# Shaping a minibinder against a sugar ABC transporter ATPase

The starting design was a 69-residue minibinder with three helices, and it had no reliably predicted position on its target, a sugar ABC transporter ATPase from Enterocloster clostridioformis. All structures and mutational effects described here were computed rather than measured.

Target sequence: MIDRIIIGENRKAGREITRSQAEPGGRAVLLSVREVRARELRDVSFHVCPGEVVGFIHPEDTYCREIVRLLSGELKVESGSAWLAGRQVELAGGRKNMVRRGFGYIEDYKKSLFPKLDVAENLTIAGLEYFAPGVGVRKKLEQAVACDYLTLLDIREEDLKRPIETLSHRCQLNVALYKWIIAKARLIVIDNLFSGTDILMRNSVREFLEFAKSRGIGVVYCSPNERELASVCDRLYELAEGKVSCR

Starting binder: MSEKLKSMDDVEDAIIKFYREEKKKGNYDEDEIAEKFEKRYGESLKELFGGSQSDLYFQFLVNIIRRLQ

The predicted pose of the binder on its target:
């Protein structure tokens, strides 16, 4: 089940469709943000290639989360454009609309979970396609999809029906991460994820990033911690005074 | 209209009924239907899914509506 996540439909057709637009130098591009102005962002341009983890270093001031807010559709874009997997996307309407457009979000992993719902429900809520009528089929599908994740989550089958809040923090973190694979996210935005994590949880994040990269999924990783970024990112940008520059 | 939504099954039942009513009005836009549903049942959805807006429950609503079409 995990192995079925791919970017778009380009694999089945054998076509070259990972480019939204040709970048200088001919490199494939998954996400392209072009000359965006929004609130305190004055001229923001950057890109993410398929399977690339791109980090943003932000000062400990008012700009630390503006890239996350931009990619969450939470800022009013005054000018500029964005492209994901060859299609223009609107950076608007909040995360609920951006998820539909192929984005995933991870921050405080507990905030990304529904604590009263069980493990299977949390893992699959956005990723299962349901048939109506046949509502009773949903629970069987949830169980079947979730069973592919038992080893990765380090849990037993009977644990899938436990409320997620009763399971280990590492299990909760992995559900918050891998639900985006099931949801078929093409680009995942991560904000300050190592905060409050131990060594085993940080290893889980690294394993998740390697899995996402192997699937051509792009990642935008924002953190105030340069050591965190250096440990997980392929490239770094700096956001300062409303502008993005290479580091 | 509907009772308080206390489970995922309640949400599914309610959105199916809501879709049918919107379809009778000539509305087939899955995003618009999901947004109207969220507006109408917002307190129950917030209580069931948590105090913060979850970026995932909207996709759940859209997925159900998409299957009905």
């Amino acid at each position: 089940m995990i192995d079925r996540i791919i970017i778009g439909e380009n694999r089945k057709a054998g076509r070259e469709i990972t480019r939204s637009q040709a970048e200088p130098g001919g490199r494939a591009v998954l996400l392209s943000v072009r000359e965006v102005r929004a609130r305190e962002l004055r001229d923001v341009s950057f890109h993410v290639c398929p399977g690339e983890v791109v980090g943003f270093i932000h000062p400990e001031d008012t700009y630390c989360r503006e890239i996350v807010r931009l990619l969450s559709g939470e800022l009013k874009v005054e000018s500029g454009s964005a492209w994901l997997a060859g299609r223009q996307v609107e950076l608007a309407g909040g995360r609920k609309n951006m998820v539909r457009r192929g984005f995933g979000y991870i921050e405080d992993y507990k905030k990304s979970l529904f604590p009263k719902l069980d493990v299977a429900e949390n893992l699959t809520i956005a990723g299962l396609e349901y048939f109506a009528p046949g509502v009773g089929v949903r629970k069987k599908l949830e169980q079947a999809v979730a069973c592919d994740y038992l080893t990765l989550l380090d849990i037993r089958e009977e644990d899938l029906k436990r409320p997620i809040e009763t399971l280990s923090h590492r299990c909760q973190l992995n559900v918050a991460l891998y639900k985006w694979i099931i949801a078929k996210a093409r680009l995942i935005v991560i904000d300050n994820l190592f905060s409050g994590t131990d060594i085993l949880m940080r290893n889980s994040v690294r394993e998740f990033l390697e899995f996402a990269k192997s699937r051509g999924i792009g990642v935008v990783y924002c953190s105030p911690n340069e050591r965190e970024l250096a440990s997980v990112c392929d490239r770094l940008y700096e956001l300062a005074e409303g502008k993005v520059s290479c580091r | 209209m509907s009772e308080k939504l206390k489970s995922m099954d309640d949400v599914e039942d309610a959105i199916i009924k809501f879709y049918r009513e919107e379809k009778k009005k000539g509305n087939y836009d899955e995003d618009e239907i999901a947004e109207k549903f969220e507006k109408r049942y917002g307190e129950s959805l917030k209580e069931l899914f948590g105090g913060s807006q979850s970026d995932l429950y909207f996709q759940f609503l859209v997925n159900i509506i998409r299957r009905l079409q």

Every mutation was made in the binder. Each variant was built from, and compared with, the baseline, meaning the best design so far.

## 1. M8K and E30D

M8K put a positive charge in helix 1, and E30D shortened an acidic side chain in helix 2. Neither original residue had an assignable partner. Together, the mutations were predicted to weaken binding. The variant's placement was also uncertain, so contacts could not explain why.

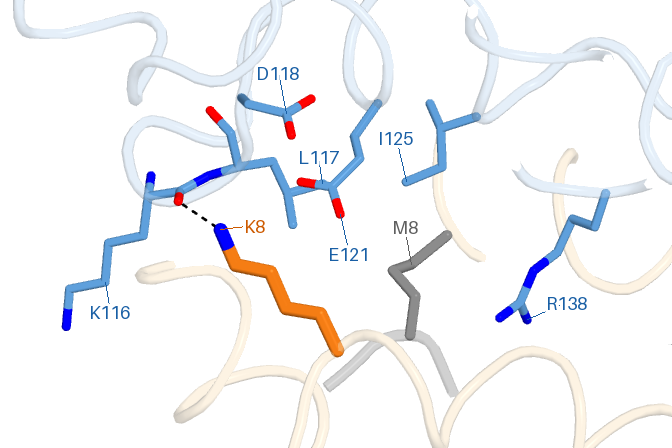
M8K near target L117, E121, I125 and R138, with the old side chain in gray, the new one in orange and target residues in blue. These views use one predicted model apiece and draw its polar contacts as dashes; some don't hold up in repeat predictions, and the text doesn't count them.

## 2. F49N

F49N replaced an aromatic ring in helix 2, its partners unknown, with a small polar amide. It was expected to lower affinity. No dependable binding position emerged, although losing hydrophobic surface may have mattered.

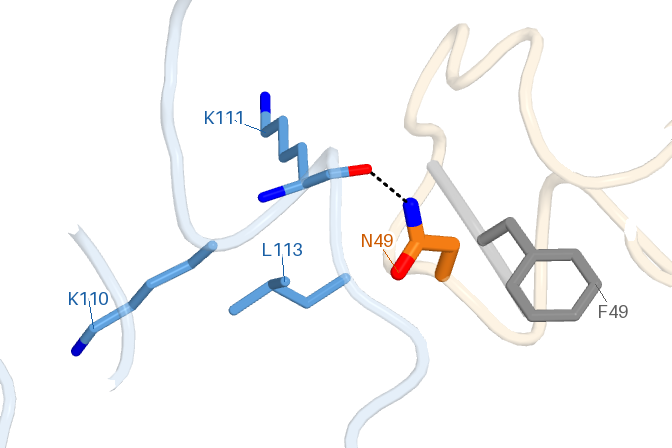
F49N near target K110, K111 and L113, with the old binder laid onto the new pose.

## 3. F49Y

F49Y kept the same ring and added a hydroxyl. This variant was modelled as a weaker binder than the baseline, again without a settled placement. Aromatic character alone was apparently not enough to replace phenylalanine.

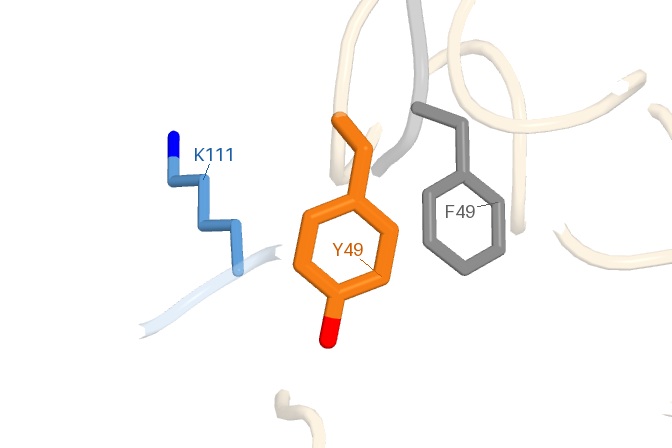
F49Y near target K111, with the old binder laid onto the new pose.

## 4. Q59L

Q59L exchanged a polar helix 3 residue, with no assignable contacts, for a hydrophobic one. By the model's reckoning, binding strengthened, and Q59L entered the baseline. The binder now had a defined position, with L59 against target R100 and A126. A nonpolar side chain probably suited the alanine and the hydrocarbon stem of the arginine.

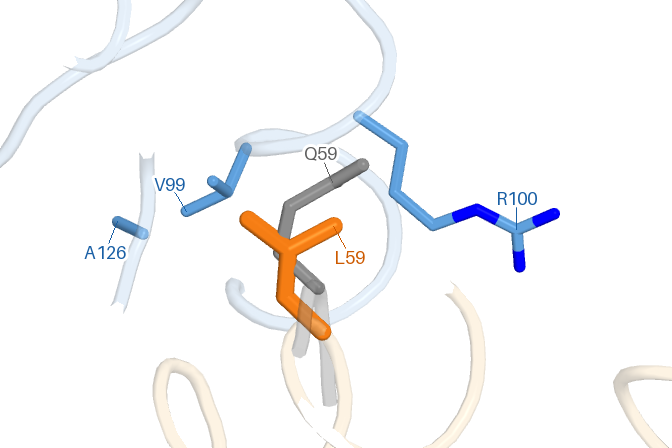
Q59L with target V99, R100 and A126.

## 5. D31Y and F60W

D31Y removed a helix 2 salt bridge to target R100, while F60W enlarged a helix 3 ring resting on target I125, L128 and R138. With both swapped in, predicted binding was far weaker. The binder no longer docked reliably. Lost charge pairing, crowding or both could have been responsible.

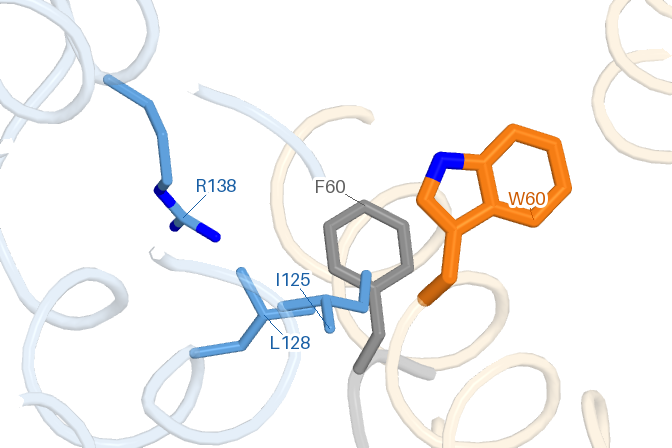
F60W with target I125, L128 and R138.

## 6. E30Q and D55N

E30Q and D55N turned acids into amides. E30 had no consistent partner, whereas D55, in helix 3, lay against target R95 and K96 and hydrogen-bonded to the K96 backbone. Predicted binding was about the same, and the baseline stood. Q30 stayed unengaged, and N55 kept the packing without the hydrogen bond, suggesting that neither that bond nor the charge was essential.

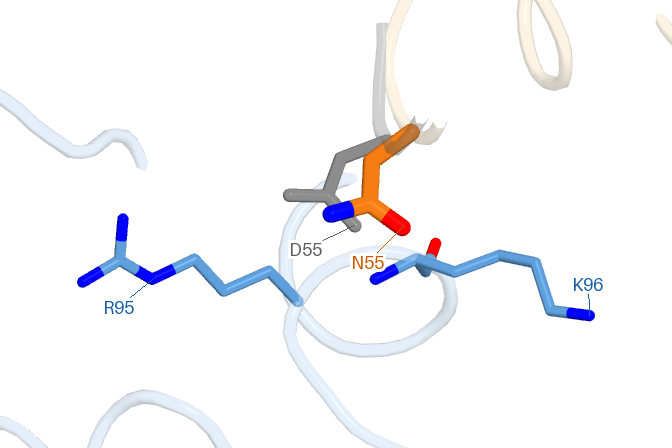
D55N with target R95 and K96.

## 7. Q53R

Q53R altered the loop before helix 3, where glutamine touched target K111, L113 and F114 and hydrogen-bonded to their backbones. Binding was predicted to persist largely unchanged, so the mutation was not kept. R53 packed against target S112 and F114 but approached the positive R95 and K179, and binder D55 lost its hydrogen bond. The new packing may have offset these costs.

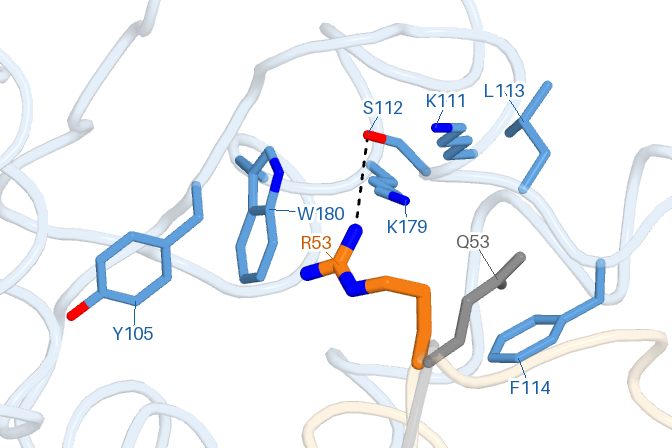
Q53R with target K111, S112, L113, F114 and K179.

## 8. M8H and D31S

M8H replaced a flexible methionine nestled among target L117, E121, I125 and R138, and D31S removed the acid paired with target R100. The combination was expected to lower affinity sharply. No reliable placement survived. A rigid, polar histidine may have fitted poorly, and serine could not form the salt bridge, but their effects were inseparable.

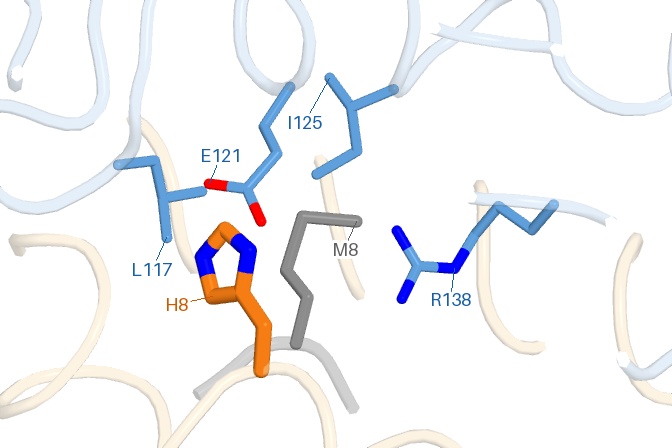
M8H with target L117, E121, I125 and R138, with the variant laid onto the earlier design's pose.

## 9. L59V

L59V shortened the side chain touching target R100 and A126. The variant was modelled as the stronger binder and became the baseline. V59 met target V99 and R100, and binder L56 gained contact with target I125. Staying hydrophobic with less bulk may have let helix 3 settle more snugly.

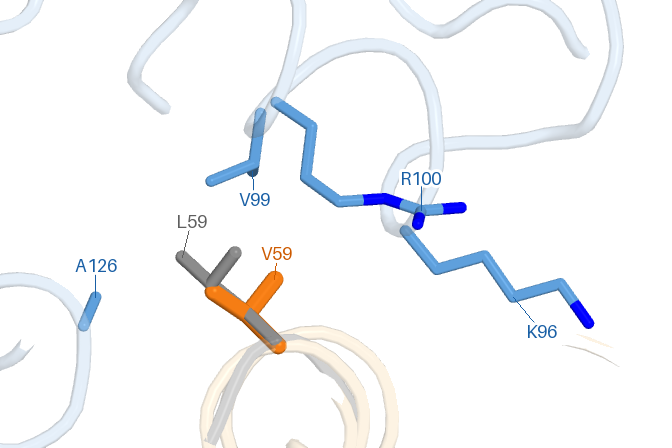
L59V with target K96, V99, R100 and A126.

## 10. F58L

F58L removed a helix 3 ring lying against target K96. By the model's reckoning, this was a much weaker binder, and its placement became uncertain. A flat aromatic face may have supported the long lysine side chain better than leucine did.

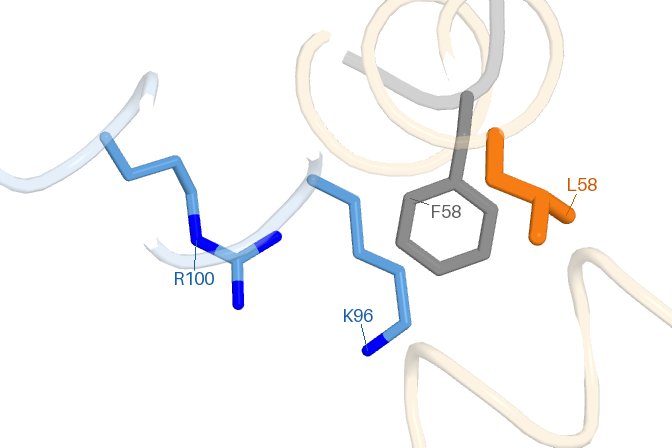
F58L with target K96 and R100.

## 11. D31E and F58H

D31E lengthened the acid paired with target R100, and F58H put a smaller, more polar ring in place of the one against target K96. Swapping in both left a far weaker predicted binder with no clear docking position. Retaining a charge and a ring was insufficient, though either mutation might have caused the loss.

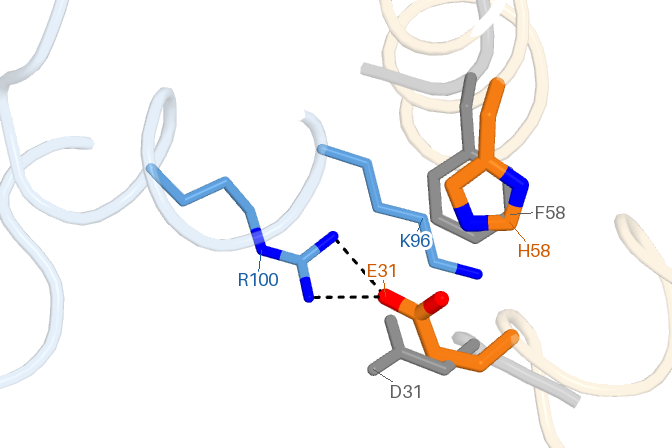
D31E and F58H with target K96 and R100.

## 12. S52G and Y57L

S52G removed a loop side chain that grazed target K111, and Y57L replaced a helix 3 ring that brushed target F114 and I125. Predicted binding improved, and both were carried forward. G52 lightly touched target L113 and F114, and L57 only brushed F114. Binder E47, I64 and R67 lost contacts with target K116, L128 and G134, respectively. The contacts did not explain the gain, though glycine may have eased the turn.

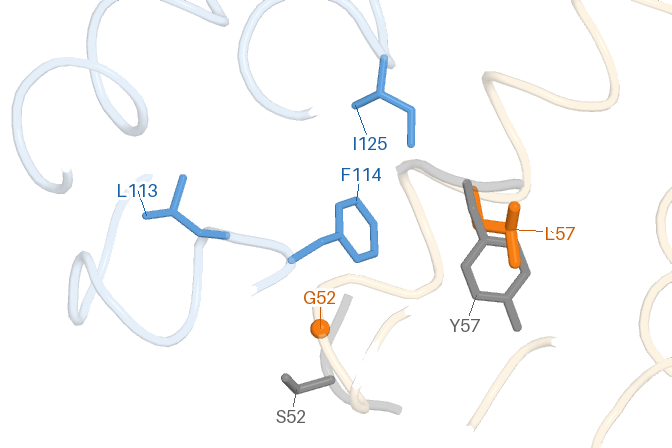
S52G and Y57L with target L113, F114 and I125, with the old binder laid onto the new pose.

## 13. F49Y and F58L

F49Y and F58L were now combined, altering rings that rested on target F114 and L117, and on target K96, respectively. Binding was predicted to weaken, and the baseline was retained.

Both replacements kept those partners. Y49 added a backbone hydrogen bond with target K116, and binder Q53 and R67 gained hydrogen bonds too. However, binder M8 and L56 lost contact with target I125, and L56 also left K179. The lost packing may have outweighed the new bonds.

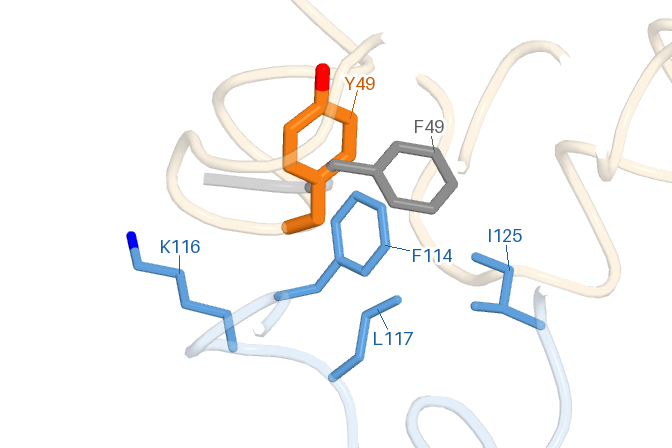
F49Y with target F114, K116, L117 and I125.

## 14. Q53P

Q53P replaced the loop glutamine, which by now packed only against target S112. It was expected to raise affinity and joined the baseline. P53 lay along target S112, L113 and F114, and binder N63 reached target L128. Proline probably stiffened the turn while offering a compact, nonpolar surface.

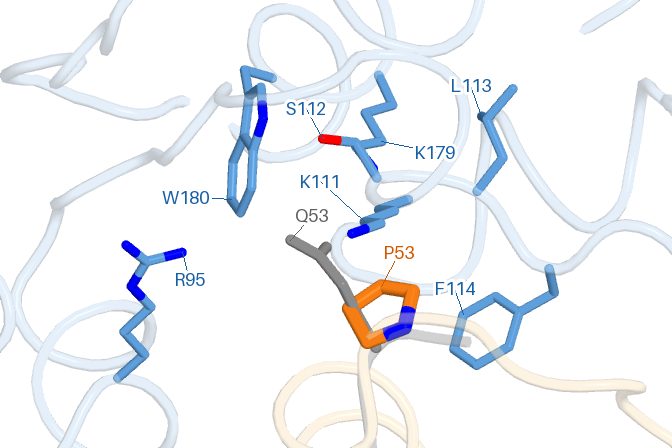
Q53P with target S112, L113 and F114.

## 15. L48I and D55E

L48I reshaped a helix 2 residue that skimmed target K116, and D55E lengthened the acid against target R95 and K96. The variant was modelled as the stronger binder, and both mutations were kept.

I48 lightly touched target K116 and L117, while E55 kept the same partners. Binder D9 gained packing with target V135 and K139, although it neared the like-charged E121. Binder I16 left target V135, and F60 and N63 left L128. A small overall shift may have helped, but neither mutation could be credited alone.

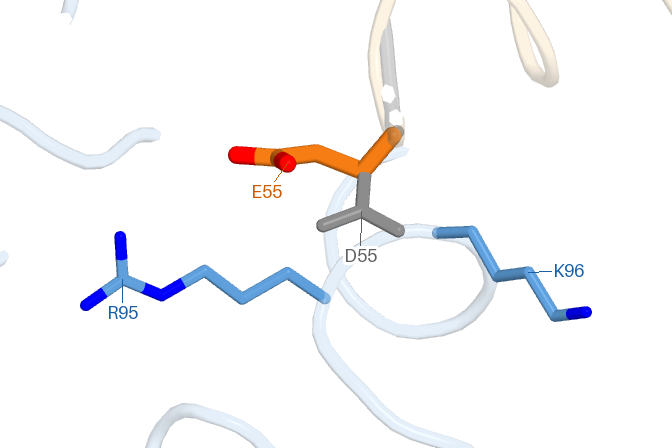
D55E with target R95 and K96.

## The resulting design

The last variant was the best overall, carrying L48I, S52G, Q53P, D55E, Y57L and Q59V. It had a confidently modelled interface and far stronger predicted binding than the start.

Final binder: MSEKLKSMDDVEDAIIKFYREEKKKGNYDEDEIAEKFEKRYGESLKEIFGGGPSELLFVFLVNIIRRLQ

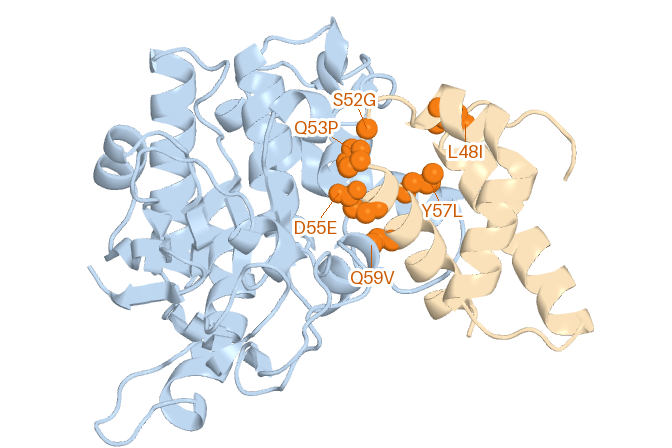
The whole final complex, with the target in pale blue, the binder in pale orange and side chains that differ from the start as orange spheres.

## What the target wants from a binder

The predictions favored a hydrophobic center bordered by acids. Binder M8, F49, L56 and F60 converged on target I125, with F49 and L56 also covering target F114. The preferred choices nearby were phenylalanine at 49 and 58, a small hydrophobic residue at 59 against target K96 and V99, and proline at 53. G52 with L57, and I48 with E55, were supported only as pairs.

Around the edge, binder D9 formed salt bridges with target R138 and K139, E12 with R138, D31 with R100, and E35 with K96. Of these acids, only D31 was varied, and always alongside another mutation.

The predictions argued against polar replacements at 49, leucine at 58, and trading central packing for extra hydrogen bonds. Every variant that altered M8, D31 or F60 also fared worse, so these residues seemed safest left intact, although none was tested alone.